The target was a DUF3888 domain-containing protein from Priestia megaterium.

Target sequence: MKKNLCILSIITFIIFTFPINPKVEAVKPAVNEQYLQTSFLMLLDPYATKVINEKVGKDRSYSYFETQILSITKLEEGGYIVKVLYKTYTGPFNPPYGLETITFQIQSGSVKVIGFEHKKG

Starting nanobody, numbered sequentially along the chain: QVQLQESGGGLVQAGGSLRLSCAASGTTLSIKDVGWYRQAPGKERELVASISTGGSTNYADSVKGRFTISRDNAKNTVYLQMNSLKPEDTAVYYCAVAISPEGGRSAFLLYWGQGTQVTVSS

Predicted structure:
Amino acid sequence: MKKNLCILSIITFIIFTFPINPKVEAVKPAVNEQYLQTSFLMLLDPYATKVINEKVGKDRSYSYFETQILSITKLEEGGYIVKVLYKTYTGPFNPPYGLETITFQIQSGSVKVIGFEHKKG
Amino acid sequence: QVQLQESGGGLVQAGGSLRLSCAASGTTLSIKDVGWYRQAPGKERELVASISTGGSTNYADSVKGRFTISRDNAKNTVYLQMNSLKPEDTAVYYCAVAISPEGGRSAFLLYWGQGTQVTVSS
């Protein structure tokens, strides 16, 4: 029985099983994720309401709880592309409904609407 | 910060009545459009009744003649009086308010309450 094969197995097993990764409990975020998302969406309101007004109509309304961030893509030059779905109502509460997909380009100190798609909801 | 609190839900026999209340803080309901919605299990949320800033009311066909929306401006509260209740009225009821963003923009933000359960037994 070759002792070298047993030594390699023991060393590999000891290295693999040695607790170099201490037990890590998931760290709760320092901030509430829903509040972070809602506050971020509130910052987008001036740009979202402007493009909805221009492209769909002045009588549209939407709620943060129904608004979905579909994607966030990092740009190599810095900045982010953010795609958001808004579910809209006619006037405050009424049909017909709308689905507004808005694409934002966010850079330091700048927010631009670079895409807009409307569908009936 | 706008907050809406619904109350007055509960269990009631068919043919009975309930009065729902929606009390607001952080906004003045008398100068806003306010609506009551409901959502039954497995169904989409539907408009039940609304009241405009001018006092005009609108009702879903399923509740016309049975439900009445009203407001008490002194209490900053909107009510839904529900009479002749049926089992199909069983749902969570939500109030909502439409608020313009600053600057009088035409698009509105909708704020929803947490909801109150109404259960109508046969």

Every structure and outcome here came from a computer prediction, and none was confirmed by experiment.

## Position 35

Tyrosine in place of the binder's Gly35 weakened predicted binding. This CDR1 glycine had only grazed the target's Phe93, and the mutant could not be placed confidently on the target. A large ring may have needed space that glycine left open. The starting design remained the reference, the best design so far.

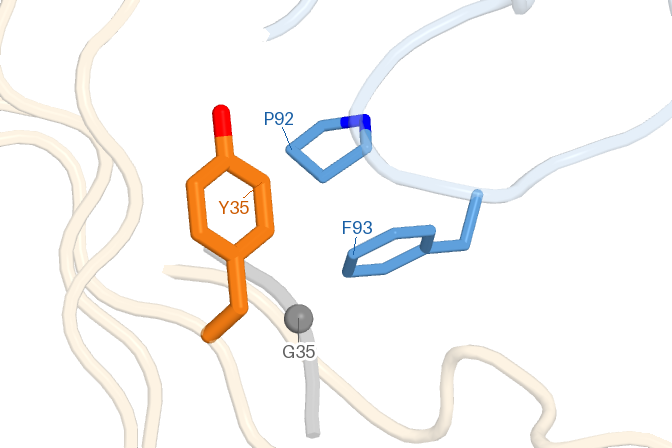
Tyrosine in place of Gly35 near the target's Pro92 and Phe93, with the old side chain gray, the new one orange and target residues blue. The close-ups each come from a single predicted structure, whose polar contacts are dashed; only those that persist from model to model count as bonds in the text.

## Position 107

Glutamate in place of Ala107, in the binder's CDR3, was expected to lower affinity. Alanine had rested against the target's Thr49, while the mutant had no reliable pose. A longer, charged side chain perhaps suited that spot poorly. The edit was dropped.

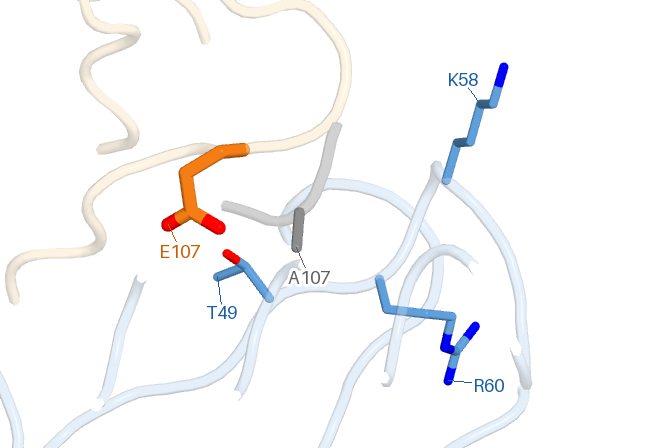
Glutamate in place of Ala107, overlaid on the reference pose beside the target's Thr49, Lys58 and Arg60.

## Position 108

With serine in place of the binder's Phe108, modelled affinity was lower. This CDR3 residue had lain against the target's Ser61 and formed backbone hydrogen bonds with Arg60 and Tyr62. Serine has the same backbone groups, yet no convincing pose emerged, suggesting that the ring mattered too. Phenylalanine stayed.

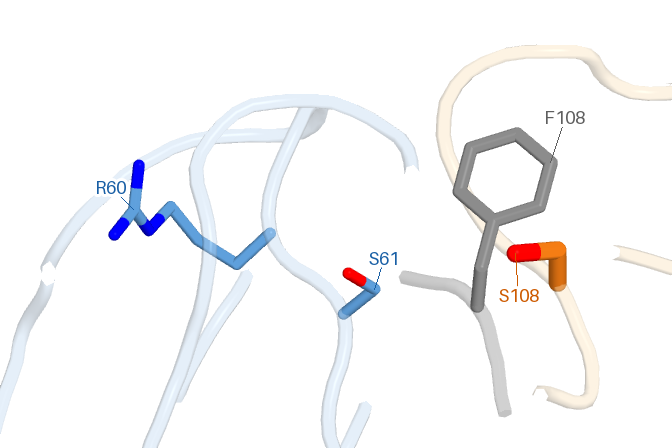
Serine in place of Phe108, overlaid on the reference pose beside the target's Arg60 and Ser61.

## Positions 108 and 109

When the binder took glycine in place of Phe108 and alanine in place of Leu109, its predicted affinity slipped. Leucine had nestled against the target's Asp45, Tyr62 and Tyr64. Trimming both residues removed much of the loop's hydrophobic surface and left the pose uncertain, though their separate effects were unknown. Neither edit was kept.

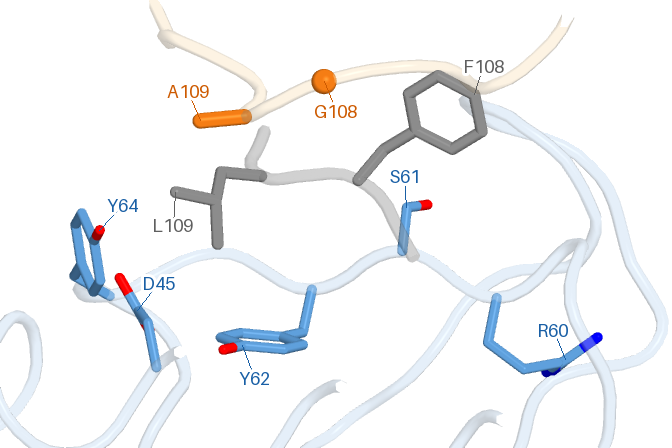
Glycine in place of Phe108 and alanine in place of Leu109, overlaid on the reference pose near the target's Asp45, Ser61, Tyr62 and Tyr64.

## Positions 106 and 108

Alanine in place of the binder's Ser106, with serine in place of Phe108, weakened computed binding. Ser106 had hydrogen-bonded to the target's Asn53 and the backbone of Lys58, and alanine lacks its hydroxyl. The mutant had no dependable pose, but neither had serine at 108 alone, so alanine's role stayed unclear. The reference was unchanged.

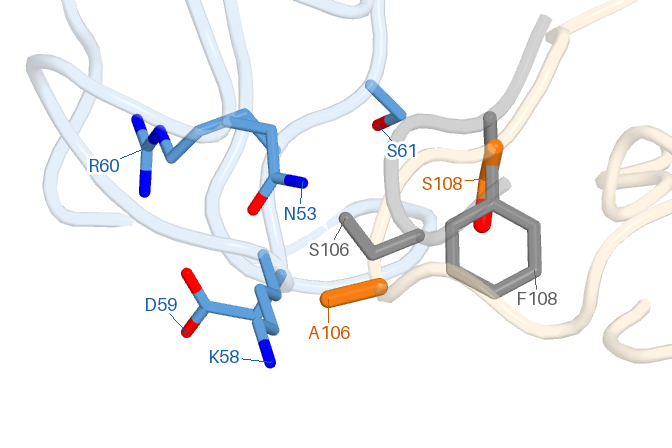
Alanine in place of Ser106 and serine in place of Phe108, overlaid on the reference pose near the target's Asn53, Lys58, Arg60 and Ser61.

## Positions 34 and 104

Threonine in place of Val34 in the binder's CDR1, with serine in place of Gly104 in CDR3, was expected to raise affinity greatly. Threonine only brushed the target's Phe93, as valine had, and serine lightly touched Tyr64, where glycine had no steady contact.

The pose shifted, however. The binder's Ser50 and Asn58 gained hydrogen bonds to the target's Asn94, Leu47 settled against that same residue, and Ala107 left the target's Thr49. The benefit may have come from this repositioning, and neither edit could be credited alone. This mutant became the reference.

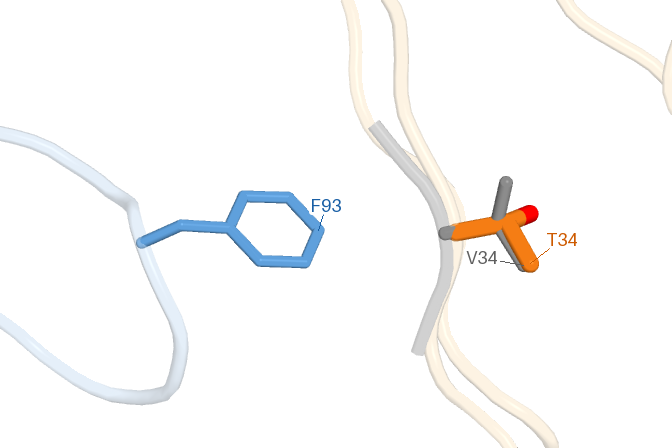
Threonine in place of Val34 beside the target's Phe93, with the old binder overlaid on the new pose.

## Position 35

With leucine in place of the binder's Gly35, predicted affinity was lower. Leucine did press against the target's Phe93, and contacts appeared elsewhere, including the binder's Leu109 with the target's Met42. But the binder's Tyr37 lost its hydrogen bond to the Phe93 backbone, and Leu47 and Ser50 let go of the target's Asn94. The added bulk seemed to unsettle its neighbors, and glycine was retained.

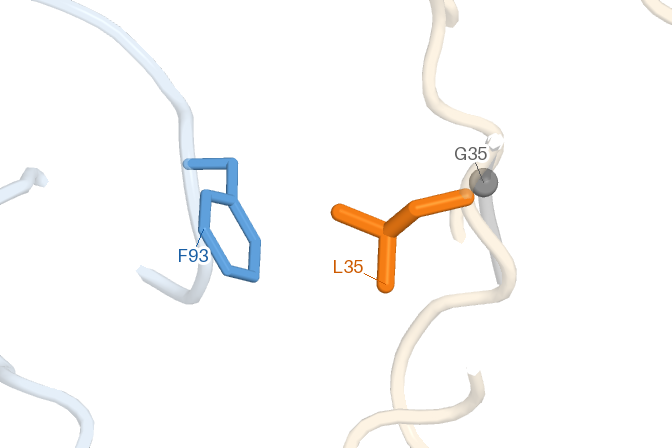
Leucine in place of Gly35 beside the target's Phe93, with the old binder overlaid on the new pose.

## Position 35

When glutamine went in place of Gly35, the binder's modelled affinity fell sharply, and no trustworthy pose remained. Aromatic, aliphatic and polar replacements had now all fared worse than glycine, which pointed to limited room beside the target's Phe93. The reference stood.

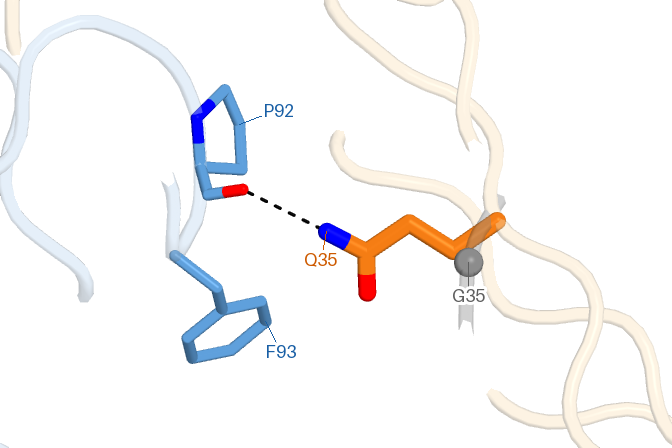
Glutamine in place of Gly35 near the target's Pro92 and Phe93.

## Position 33

Proline in place of the binder's Asp33 greatly improved predicted binding. Both residues sat against the target's Pro92 and Phe93, but proline plausibly suited those nonpolar rings better than a charge did, and may have stiffened CDR1.

Nearby, the binder's Tyr37 traded its hydrogen bond to the Phe93 backbone for one to the target's Glu66. The binder's Asn58 and Leu110 gained packing on the target's Pro95 and Phe65, respectively, while Leu47 and Ser50 lost their contacts with Asn94. This mutant became the reference.

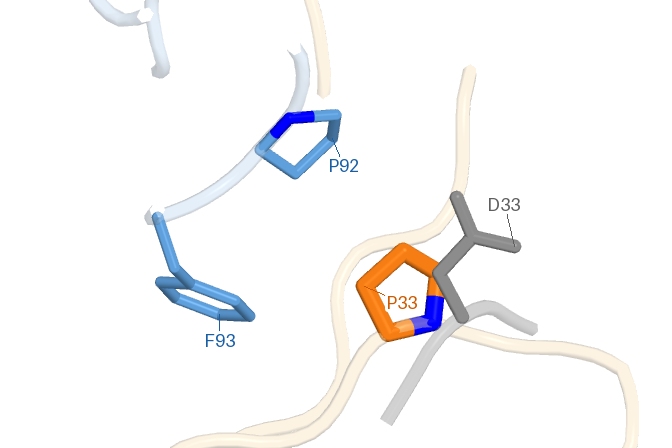
Proline in place of Asp33 against the target's Pro92 and Phe93.

## Position 100

Phenylalanine in place of Ser100, in the binder's CDR3, was expected to raise affinity. Serine had made no lasting contact, whereas phenylalanine reached the target's Pro92. Aromatic rings pack well against proline, which likely explained the gain. The edit joined the reference.

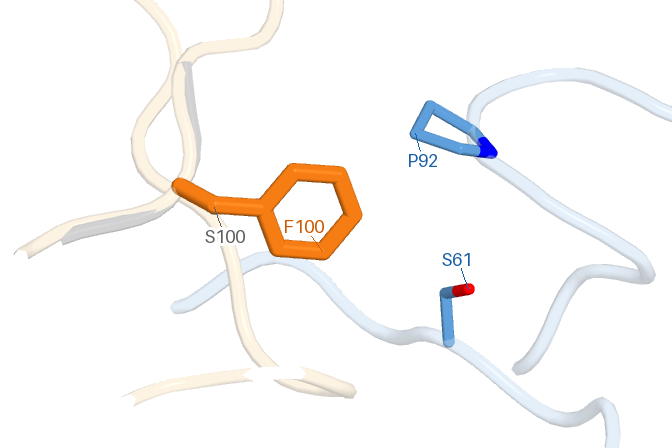
Phenylalanine in place of Ser100 near the target's Ser61 and Pro92.

## Positions 106 and 107

With glycine in place of the binder's Ser106 and leucine in place of Ala107, computed affinity was much lower. By now the reference's CDR3 sat differently than at the start, with Ser106 bonded backbone to backbone with the target's Tyr62, and Ala107 against Tyr62 and Tyr64.

Glycine kept that bond, and leucine added contacts with the target's Met42 and Ser63. The binder's Arg45 reached the target's Phe65, while Leu110 left Glu66. The contacts did not explain so large a drop, though a looser backbone or crowding was possible. Both edits were discarded.

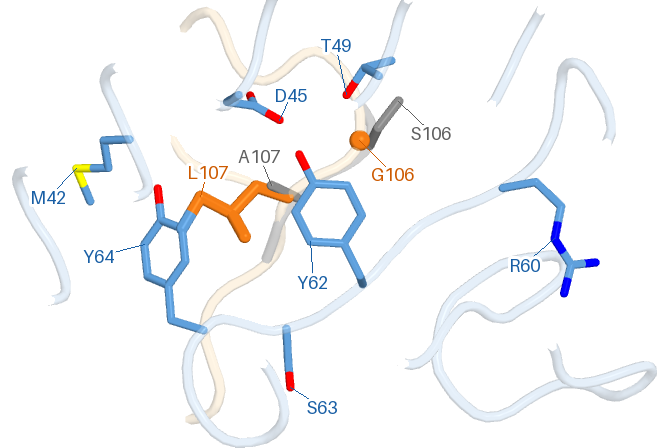
Glycine in place of Ser106 and leucine in place of Ala107 near the target's Met42, Tyr62, Ser63 and Tyr64.

## Position 50

When methionine went in place of Ser50 in CDR2, the binder's predicted affinity slipped. Both residues lay against the target's Phe93, but the binder's Asn58 lost its hydrogen bond to the target's Asn94. The longer side chain may have disturbed that pairing, and serine stayed.

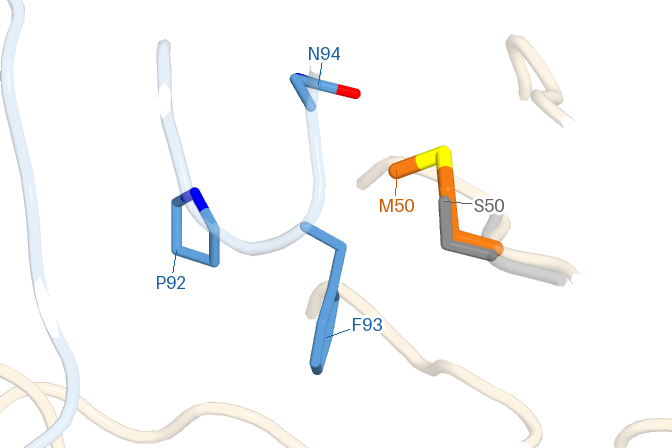
Methionine in place of Ser50 near the target's Pro92, Phe93 and Asn94.

## Positions 50 and 109

Aspartate in place of the binder's Ser50, with serine in place of Leu109, severely weakened modelled binding. Aspartate kept the contact with the target's Phe93 but put a charge beside its ring. Serine scarcely reached the target's Tyr64, where leucine had packed, and the binder's Leu110 lost touch with Glu66. Either edit could have been responsible, and neither was kept.

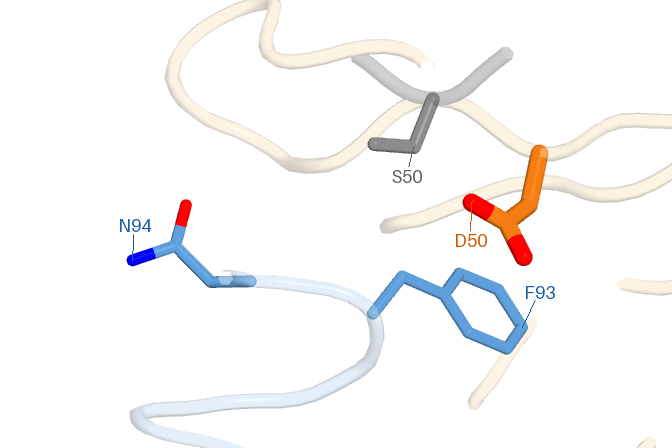
Aspartate in place of Ser50 near the target's Phe93 and Asn94.

## Position 108

Glycine in place of Phe108 in the binder was expected to lower affinity steeply. In the reference, this residue contacted the target's Ser61, Tyr62, Ser63, Tyr89 and Pro92, and its backbone hydrogen-bonded with those of Tyr62 and Tyr64. The mutant could not be positioned with confidence. The ring probably anchored the loop and held its backbone in line, so it was retained.

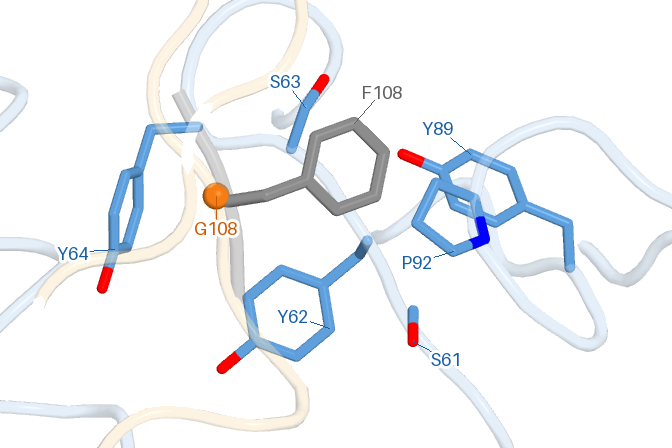
Glycine in place of Phe108 among the target's Ser61, Tyr62, Ser63, Tyr64, Tyr89 and Pro92.

## Position 33

With valine in place of the binder's Pro33, predicted affinity was lower. Valine touched the same target residues, Pro92 and Phe93, so the contacts offered no explanation. Since both side chains are nonpolar, proline's shape or rigidity may have mattered. The reference held.

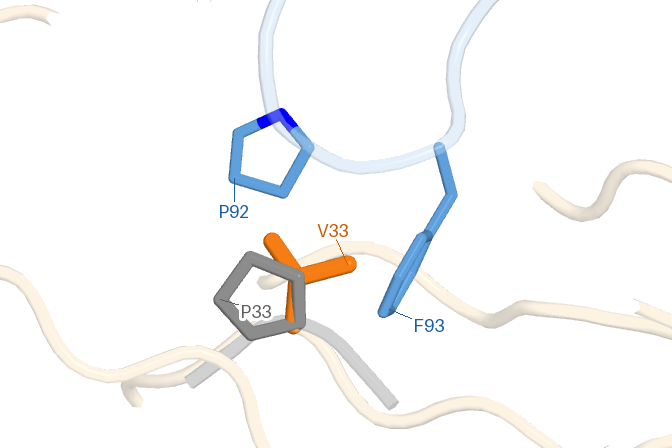
Valine in place of Pro33 against the target's Pro92 and Phe93.

## The best design

The best design carried four edits: proline in place of Asp33, threonine in place of Val34, phenylalanine in place of Ser100 and serine in place of Gly104. It was predicted to bind far better than the starting nanobody, with a confidently modelled interface.

Final sequence: QVQLQESGGGLVQAGGSLRLSCAASGTTLSIKPTGWYRQAPGKERELVASISTGGSTNYADSVKGRFTISRDNAKNTVYLQMNSLKPEDTAVYYCAVAIFPEGSRSAFLLYWGQGTQVTVSS

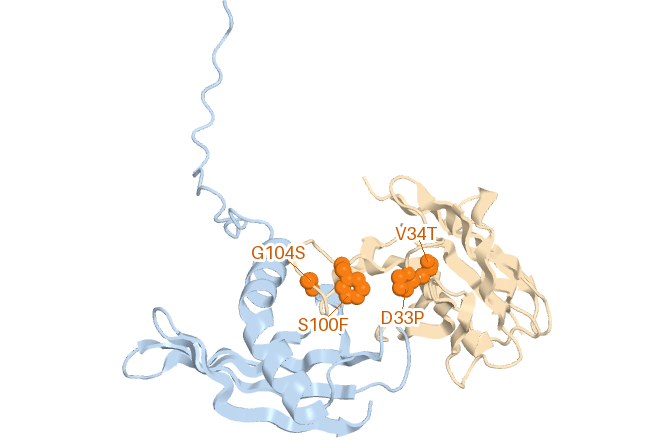
The final complex, with the target pale blue, the binder pale orange and side chains that differ from the start shown as orange spheres.

## What this target wants from a binder

The predictions favored a largely nonpolar cradle around the target's Pro92 and Phe93, built from the binder's Pro33, Tyr37, Leu47, Ala98 and Phe100. Proline suited position 33 and an aromatic ring suited 100, while glycine at 35 and serine at 50 outperformed the larger residues tried. At the edges, the binder's Tyr37 and Asn58 hydrogen-bonded to the target's Glu66 and Asn94. Thr34 and Ser104 were supported only as a pair.

They also favored a CDR3 that paired its backbone with the target's Tyr62 and Tyr64, anchored by the large ring of Phe108. The binder's Ala107 and Leu109 covered the target's Tyr64, and Leu110 and Trp112 covered Phe65.

The predictions argued against shrinking Phe108, adding bulk at 35 or replacing Pro33. Glutamate at 107 was disfavored in the starting design, as were, later, glycine at 106 with leucine at 107, and aspartate at 50 with serine at 109. Extra contacts were not enough if an edit disturbed the fit around them.